Side-chain chemistry of a nanobody against acyl carrier protein

The surface this nanobody covers runs along the first helix of an acyl carrier protein from Enterobacterales and takes in a nearby stretch of short helix and loop, as well as the C-terminus. It offers a mixture of charged, polar and nonpolar groups. All structures and binding effects described here are model predictions, and none should be taken as an experimental result.

Target sequence: MNELDEALSGYLVTQAAKVLKCSPDIIEWESDIDEYGFESMEVNQYCVDLNKFFSIKLTPVVFLEVNSLQGLSEYLKKHHFNRLEMTFL

Starting nanobody: QVQLQESGGGLVQAGGSLRLSCAASERIFGLVGRGWYRQAPGKEREFVATINILDDTNYADSVKGRFTISRDNAKNTVYLQMNSLKPEDTAVYYCAASVYFSGIAIYYWGQGTQVTVSS

Computed backbone of the complex, before any changes:
Amino acid sequence: MNELDEALSGYLVTQAAKVLKCSPDIIEWESDIDEYGFESMEVNQYCVDLNKFFSIKLTPVVFLEVNSLQGLSEYLKKHHFNRLEMTFL
Amino acid sequence: QVQLQESGGGLVQAGGSLRLSCAASERIFGLVGRGWYRQAPGKEREFVATINILDDTNYADSVKGRFTISRDNAKNTVYLQMNSLKPEDTAVYYCAASVYFSGIAIYYWGQGTQVTVSS
């Protein structure tokens, strides 16, 4: 449980920093993603990257339900737990 | 908890090569990246190279083209291949691991390994 949370947060932050072309230190876990640089193009690319990494089918619509990486983490654990487990554990 | 241990330092002539290793005592969950920093006597610790969990690398301008960072996940180990060494590269080299967990950035540091490049 704790190990899965840690691995997921590390990945989500690293991939977000890559999409935004910024230091991981700029990523704000609990803030709305648009507050530190996610716009339509970055959200689309982020979903593409996550879909490839986890073998899932997110669309940017997910961010109408969740607005932060923290919220996305909870969404992924709720809806894609087996994929996360297979990927990290 | 997680401990980092450098090895591979030593004395080498200018123009020579060394390979540093940094083993983690266990798998690092929440890992964002691994890196190398160095500190010469009387100077501040300076960035040398990083590699993140997506295998993107970054290098200080002073080492670009001469140093290569790599990792072996099965061994929880990161390497720094140092070629064309110069006396200016003389320093204690520290490895680091960057971890991000629940909105908190945490850094782990090794004890350091001495690299001395003679002219």
């Amino acid at each position: 449980m704790n190990e899965l949370d840690e691995a997921l947060s590390g990945y989500l932050v690293t991939q977000a920093a890559k999409v935004l072309k910024c230091s991981p230190d700029i990523i704000e876990w609990e803030s709305d993603i648009d507050e530190y640089g996610f716009e339509s193009m970055e959200v689309n690319q982020y979903c593409v990257d996550l879909n490839k990494f986890f073998s899932i089918k997110l669309t940017p619509v997910v961010f109408l339900e969740v607005n932060s990486l923290q919220g996305l983490s909870e969404y992924l654990k709720k809806h894609h737990f087996n994929r996360l487990e297979m990927t990290f554990l | 908890q997680v401990q980092l241990q450098e090895s591979g330092g030593g004395l080498v002539q200018a123009g020579g090569s060394l390979r540093l290793s940094c083993a983690a005592s266990e798998r690092i969950f929440g890992l964002v990246g691994r890196g190398w920093y160095r500190q010469a006597p009387g100077k501040e610790r300076e960035f040398v190279a990083t590699i993140n969990i997506l295998d993107d690398t970054n290098y200080a301008d002073s080492v670009k083209g001469r140093f290569t960072i790599s990792r072996d996940n099965a061994k929880n180990t990161v390497y720094l291949q140092m070629n064309s060494l110069k006396p200016e590269d003389t320093a204690v080299y520290y490895c680091a691991a960057s971890v991000y967990f629940s909105g908190i950035a945490i850094y782990y540091w090794g004890q350091g390994t001495q690299v001395t490049v003679s002219s």

Residues are numbered sequentially along each chain, without an antibody numbering scheme. CDR1, CDR2 and CDR3 are the nanobody's binding loops. Each step makes one mutation in the parent, the best design so far, and is judged against it.

Step 1. F101R, in CDR3, outperforms the starting design in silico. With Phe101 the nanobody cannot be placed reliably on the target, whereas Arg101 lies against target Glu6 and forms a salt bridge with it. Pairing opposite charges probably helps to settle the complex, and the mutation is carried forward.

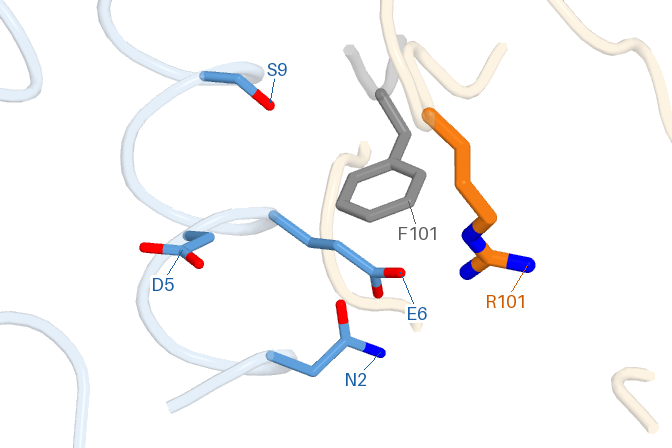
F101R near target Asn2, Asp5, Glu6 and Ser9, with the old side chain in gray, the new one in orange and target residues in blue. These views use one predicted model apiece and draw its polar contacts as dashes; some don't hold up in repeat predictions, and the text doesn't count them.

Step 2. With Y100W, also in CDR3, predicted binding is much stronger. Tyr100 rests against target Val13 and Trp29; tryptophan keeps those contacts and adds Ser9 and Ile27. Its larger ring system seems to cover this mostly nonpolar patch between helix and loop more fully. Trp100 joins Arg101 in the parent.

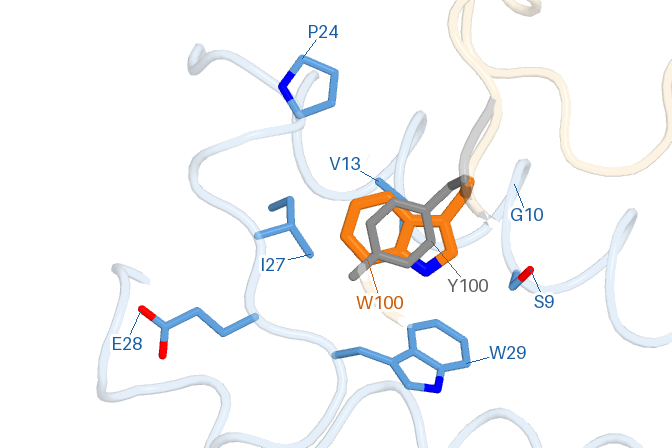
Y100W with target Ser9, Val13, Ile27 and Trp29.

Step 3. L54D, in CDR2, is computed to be highly unfavorable. Leu54 nestles among target Tyr11, Thr14, Gln15 and Lys18, but the aspartate variant has no dependable binding mode. Even with a lysine nearby, a short, charged side chain is probably a poor substitute for leucine's nonpolar surface.

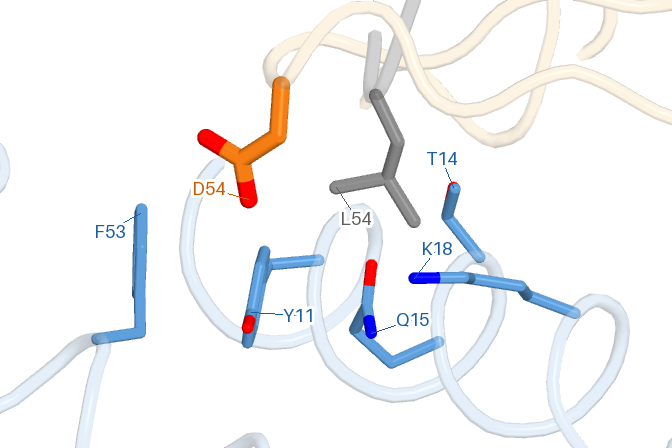
L54D among target Tyr11, Thr14, Gln15 and Lys18.

Step 4. G30Y, in CDR1, makes the modelled interaction much weaker. The backbone of Gly30 hydrogen-bonds to the backbone of target Glu6, and with tyrosine the docking becomes uncertain. So close an approach of the main chains may leave no room for a ring.

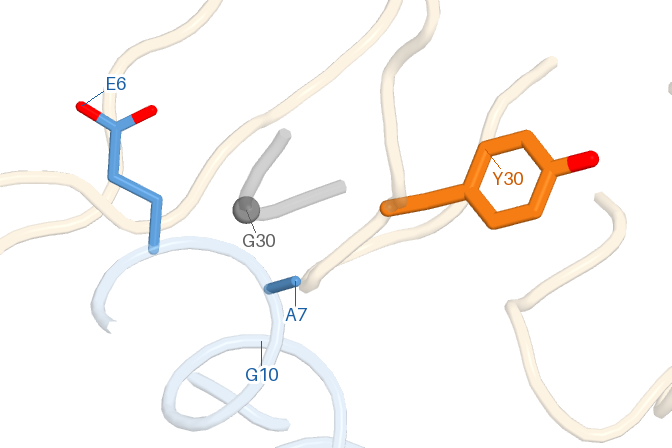
G30Y laid onto the parent's pose, beside target Glu6, Ala7 and Gly10.

Step 5. G30H underperforms the parent in silico by a wide margin. The arrangement in which Gly30 bonds to target Glu6 again gives way to an ill-defined complex. Histidine is smaller and more polar than tyrosine, which suggests that the difficulty goes beyond one particular ring.

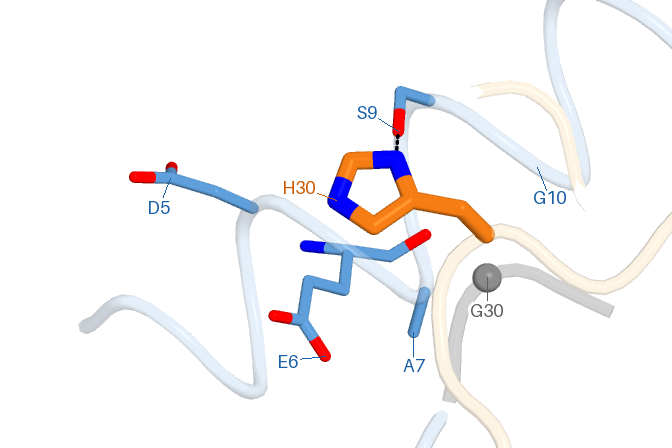
G30H with target Glu6, Ala7, Ser9 and Gly10.

Step 6. For F29H, in CDR1, predicted binding is far weaker. Phe29 leans on target Glu3, while the histidine variant finds no convincing placement. A smaller, more polar ring may supply too little packing surface at this end of the helix.

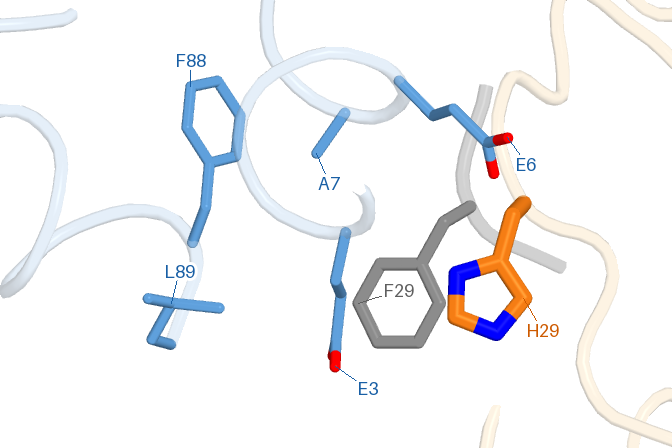
F29H near target Glu3, Glu6, Ala7, Phe88 and Leu89.

Step 7. L54V is computed to be strongly unfavorable. Valine still touches target Tyr11 and Thr14 but loses leucine's contacts with Gln15 and Lys18. Both side chains are nonpolar, so the likely cause is shape: valine is shorter and branches closer to the backbone.

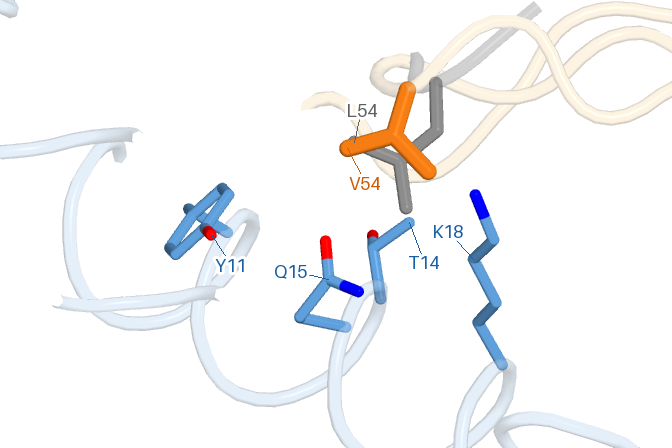
L54V facing target Tyr11, Thr14, Gln15 and Lys18.

Step 8. With G103E, in CDR3, the modelled interaction gets weaker. Gly103 only grazes target Trp29. Glutamate makes fuller contact with that ring, but its negative charge lies close to target Glu30, and binder Trp100 loses its own contact with target Trp29. Repulsion and disturbed packing plausibly outweigh the gain, showing why a mutation's neighbors need checking too.

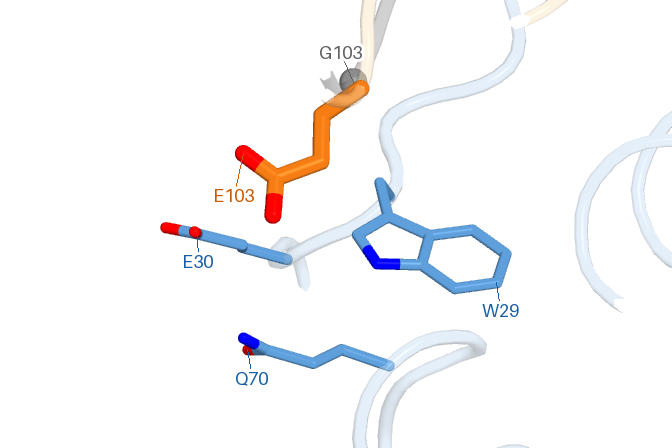
G103E beside target Trp29, Glu30 and Gln70.

Step 9. Y107R, further along CDR3, underperforms in silico. Tyr107 brushes target Asp25, whereas arginine makes no consistent contact with the target. A nearby acid evidently does not guarantee a salt bridge, although so faint a lost contact hardly explains the decline.

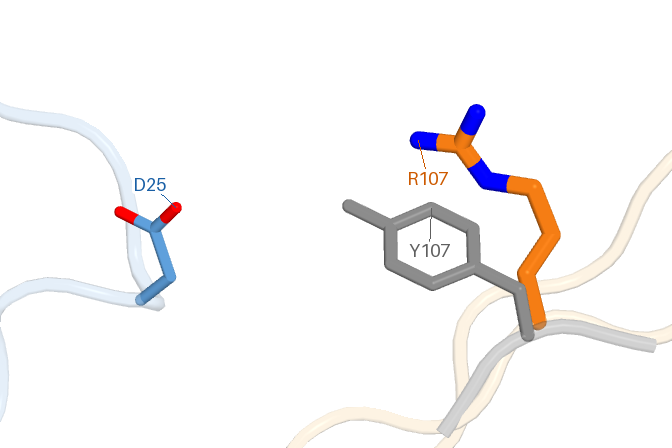
Y107R and target Asp25.

Step 10. W100M leaves predicted binding much weaker. Methionine retains tryptophan's contacts with target Ser9 and Val13 on the helix but gives up Ile27 and Trp29 in the loop. Together with the tyrosine comparison in step 2, this suggests that a broad, rigid ring system is needed to span the whole patch.

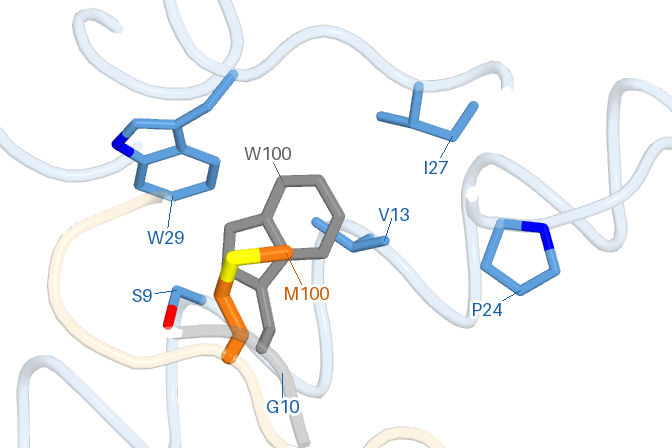
W100M with target Ser9, Val13, Ile27 and Trp29.

Step 11. F29Y is computed to be unfavorable. Tyrosine keeps phenylalanine's contact with target Glu3 and also meets Glu6, so the contacts alone do not account for the result. One possibility is that the hydroxyl loses some surrounding water without gaining a good hydrogen-bond partner.

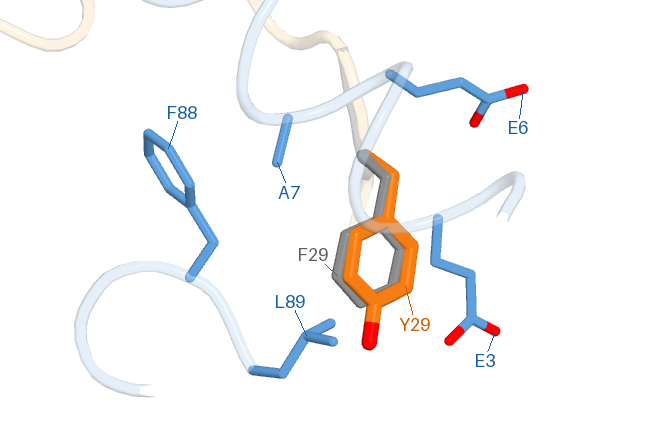
F29Y near target Glu3, Glu6 and Ala7.

Step 12. After N52Q, in CDR2, the modelled interaction is far weaker. Asn52 sits against target Thr14, and the glutamine variant lacks a well-defined position on the target. The amide group is the same, so the extra methylene may be more than a snug site can accept.

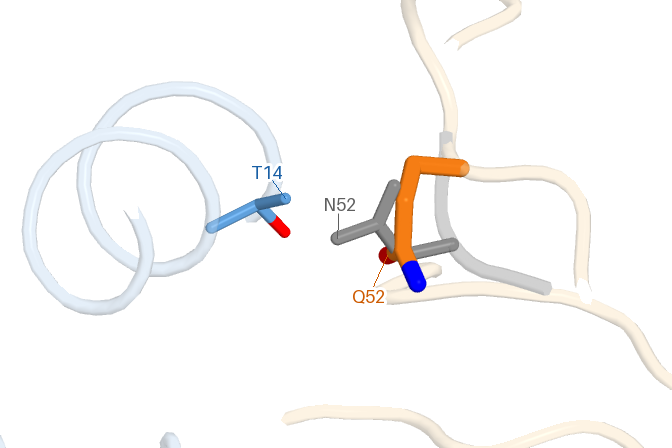
N52Q next to target Thr14.

Step 13. G30R underperforms heavily in silico. Where glycine makes its backbone hydrogen bond to target Glu6, arginine yields no trustworthy complex, despite the acidic surroundings. A flexible, positive side chain thus fares as poorly as the rings, pointing to a lack of space or a backbone shape that suits glycine.

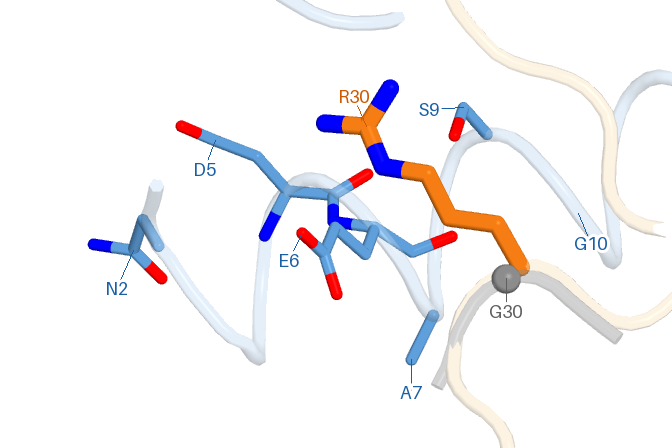
G30R laid onto the parent's pose, near target Asp5, Glu6, Ser9 and Gly10.

Step 14. With R101I, predicted binding is much weaker. In this parent Arg101 touches target Glu6 only lightly, yet with isoleucine the nanobody's placement becomes unreliable, as it is with phenylalanine in the starting design. Attraction to the acidic end of the helix may matter more than the slight contact suggests.

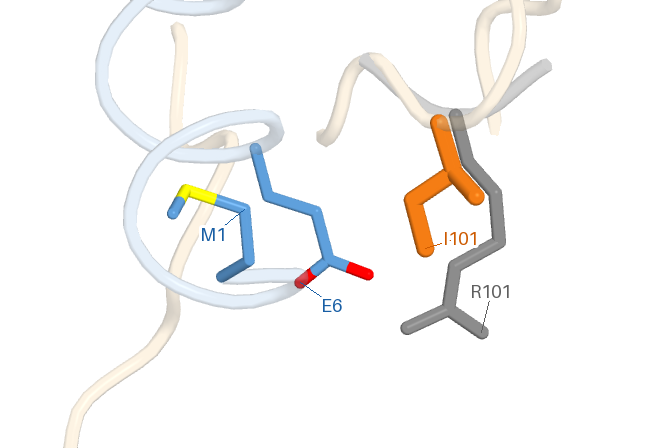
R101I with target Met1 and Glu6.

Step 15. I53F, in CDR2, is computed to be very unfavorable. Ile53 fits against target Tyr11 and Thr14, but no clear binding mode emerges with phenylalanine. A larger, flat ring probably cannot use the space that suits a branched aliphatic chain.

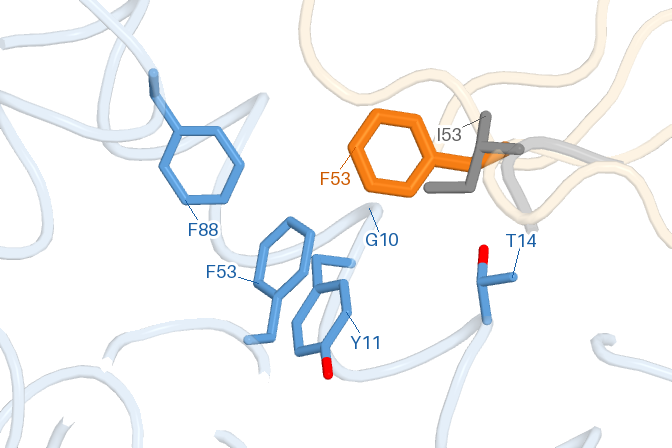
I53F near target Gly10, Tyr11, Thr14 and Phe88.

Step 16. F29M greatly weakens the modelled interaction. The ring that lies against target Glu3 is gone, and the variant cannot be docked with confidence. Methionine is also nonpolar, so hydrophobicity alone appears insufficient here; a flat, rigid face may be what counts.

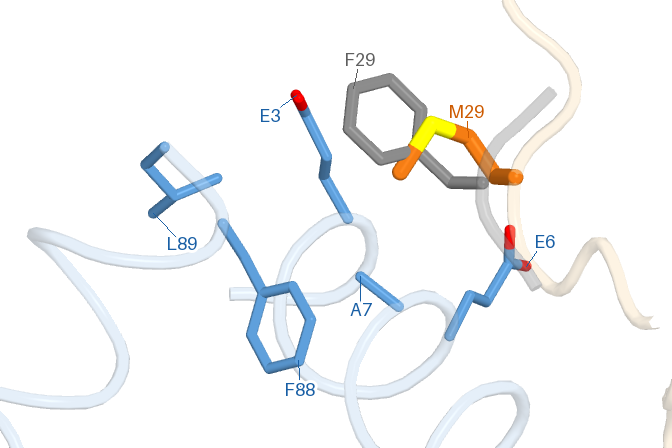
F29M beside target Glu3, Glu6 and Ala7.

Step 17. F29W leaves predicted binding about the same. Tryptophan preserves the contact with target Glu3 and extends to Glu6, Ala7 and Leu89. A large, mostly nonpolar ring seems acceptable, but the wider contact brings no computed gain, and the parent keeps Phe29.

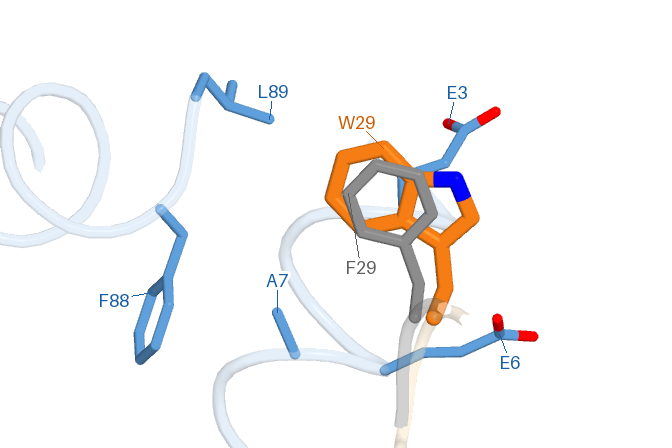
F29W among target Glu3, Glu6, Ala7 and Leu89.

Step 18. V32L, in CDR1, outperforms the parent in silico. Val32 contacts only target Pro24, while leucine also reaches Gly10 and Val13. The longer side chain probably fills space over the helix that target Gly10, having no side chain, leaves open. The mutation is kept.

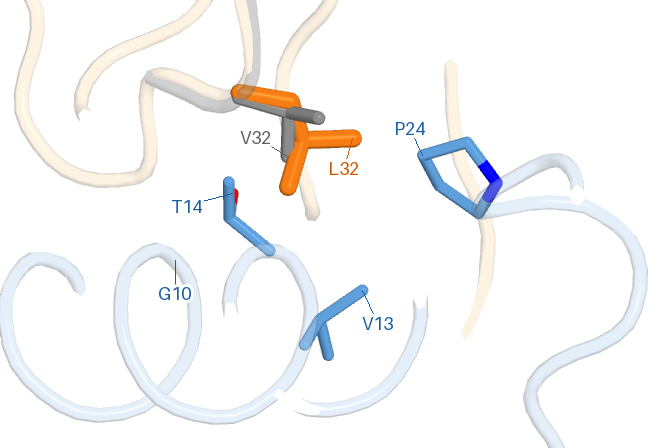
V32L with target Gly10, Val13, Thr14 and Pro24.

The best design of the series is F101R/Y100W/V32L, with predicted binding far stronger than that of the start and a confidently modelled interface.

Its sequence: QVQLQESGGGLVQAGGSLRLSCAASERIFGLLGRGWYRQAPGKEREFVATINILDDTNYADSVKGRFTISRDNAKNTVYLQMNSLKPEDTAVYYCAASVWRSGIAIYYWGQGTQVTVSS

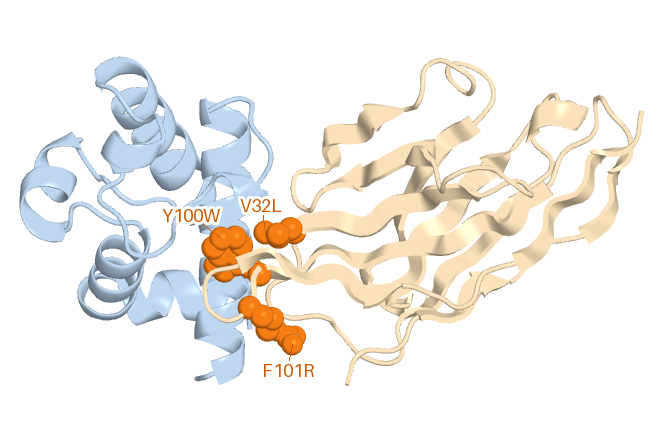
The whole final complex, with the target in pale blue, the binder in pale orange and the side chains that differ from the start as orange spheres.

Against this target, the predictions favor well-fitted nonpolar side chains along the first helix, flanked by complementary charges. In the middle, binder Trp100 spans target Ser9, Val13, Ile27 and Trp29, while binder Leu32 covers target Gly10, Val13 and Pro24. Around target Thr14, CDR2 does best with a short amide at 52, a branched aliphatic chain at 53 and the reach of leucine at 54.

At the acidic end of the helix, the models prefer a binder with phenylalanine or tryptophan at 29, glycine at 30 for the backbone hydrogen bond to target Glu6, and arginine at 101 for a salt bridge to that same glutamate. Binder Asp56 also pairs with target Lys18, and binder Arg27 hydrogen-bonds to the backbone of target Phe88, though no step tests either.

The predictions argue against a bulky side chain at binder position 30, enlarging 52 or 53, shortening or charging 54, and shrinking 100. They also disfavor more polar or flexible residues at 29, nonpolar ones at 101, an acid at 103 and arginine at 107. Added contact appears to help only where the side chain suits its surroundings and leaves the neighboring interactions intact.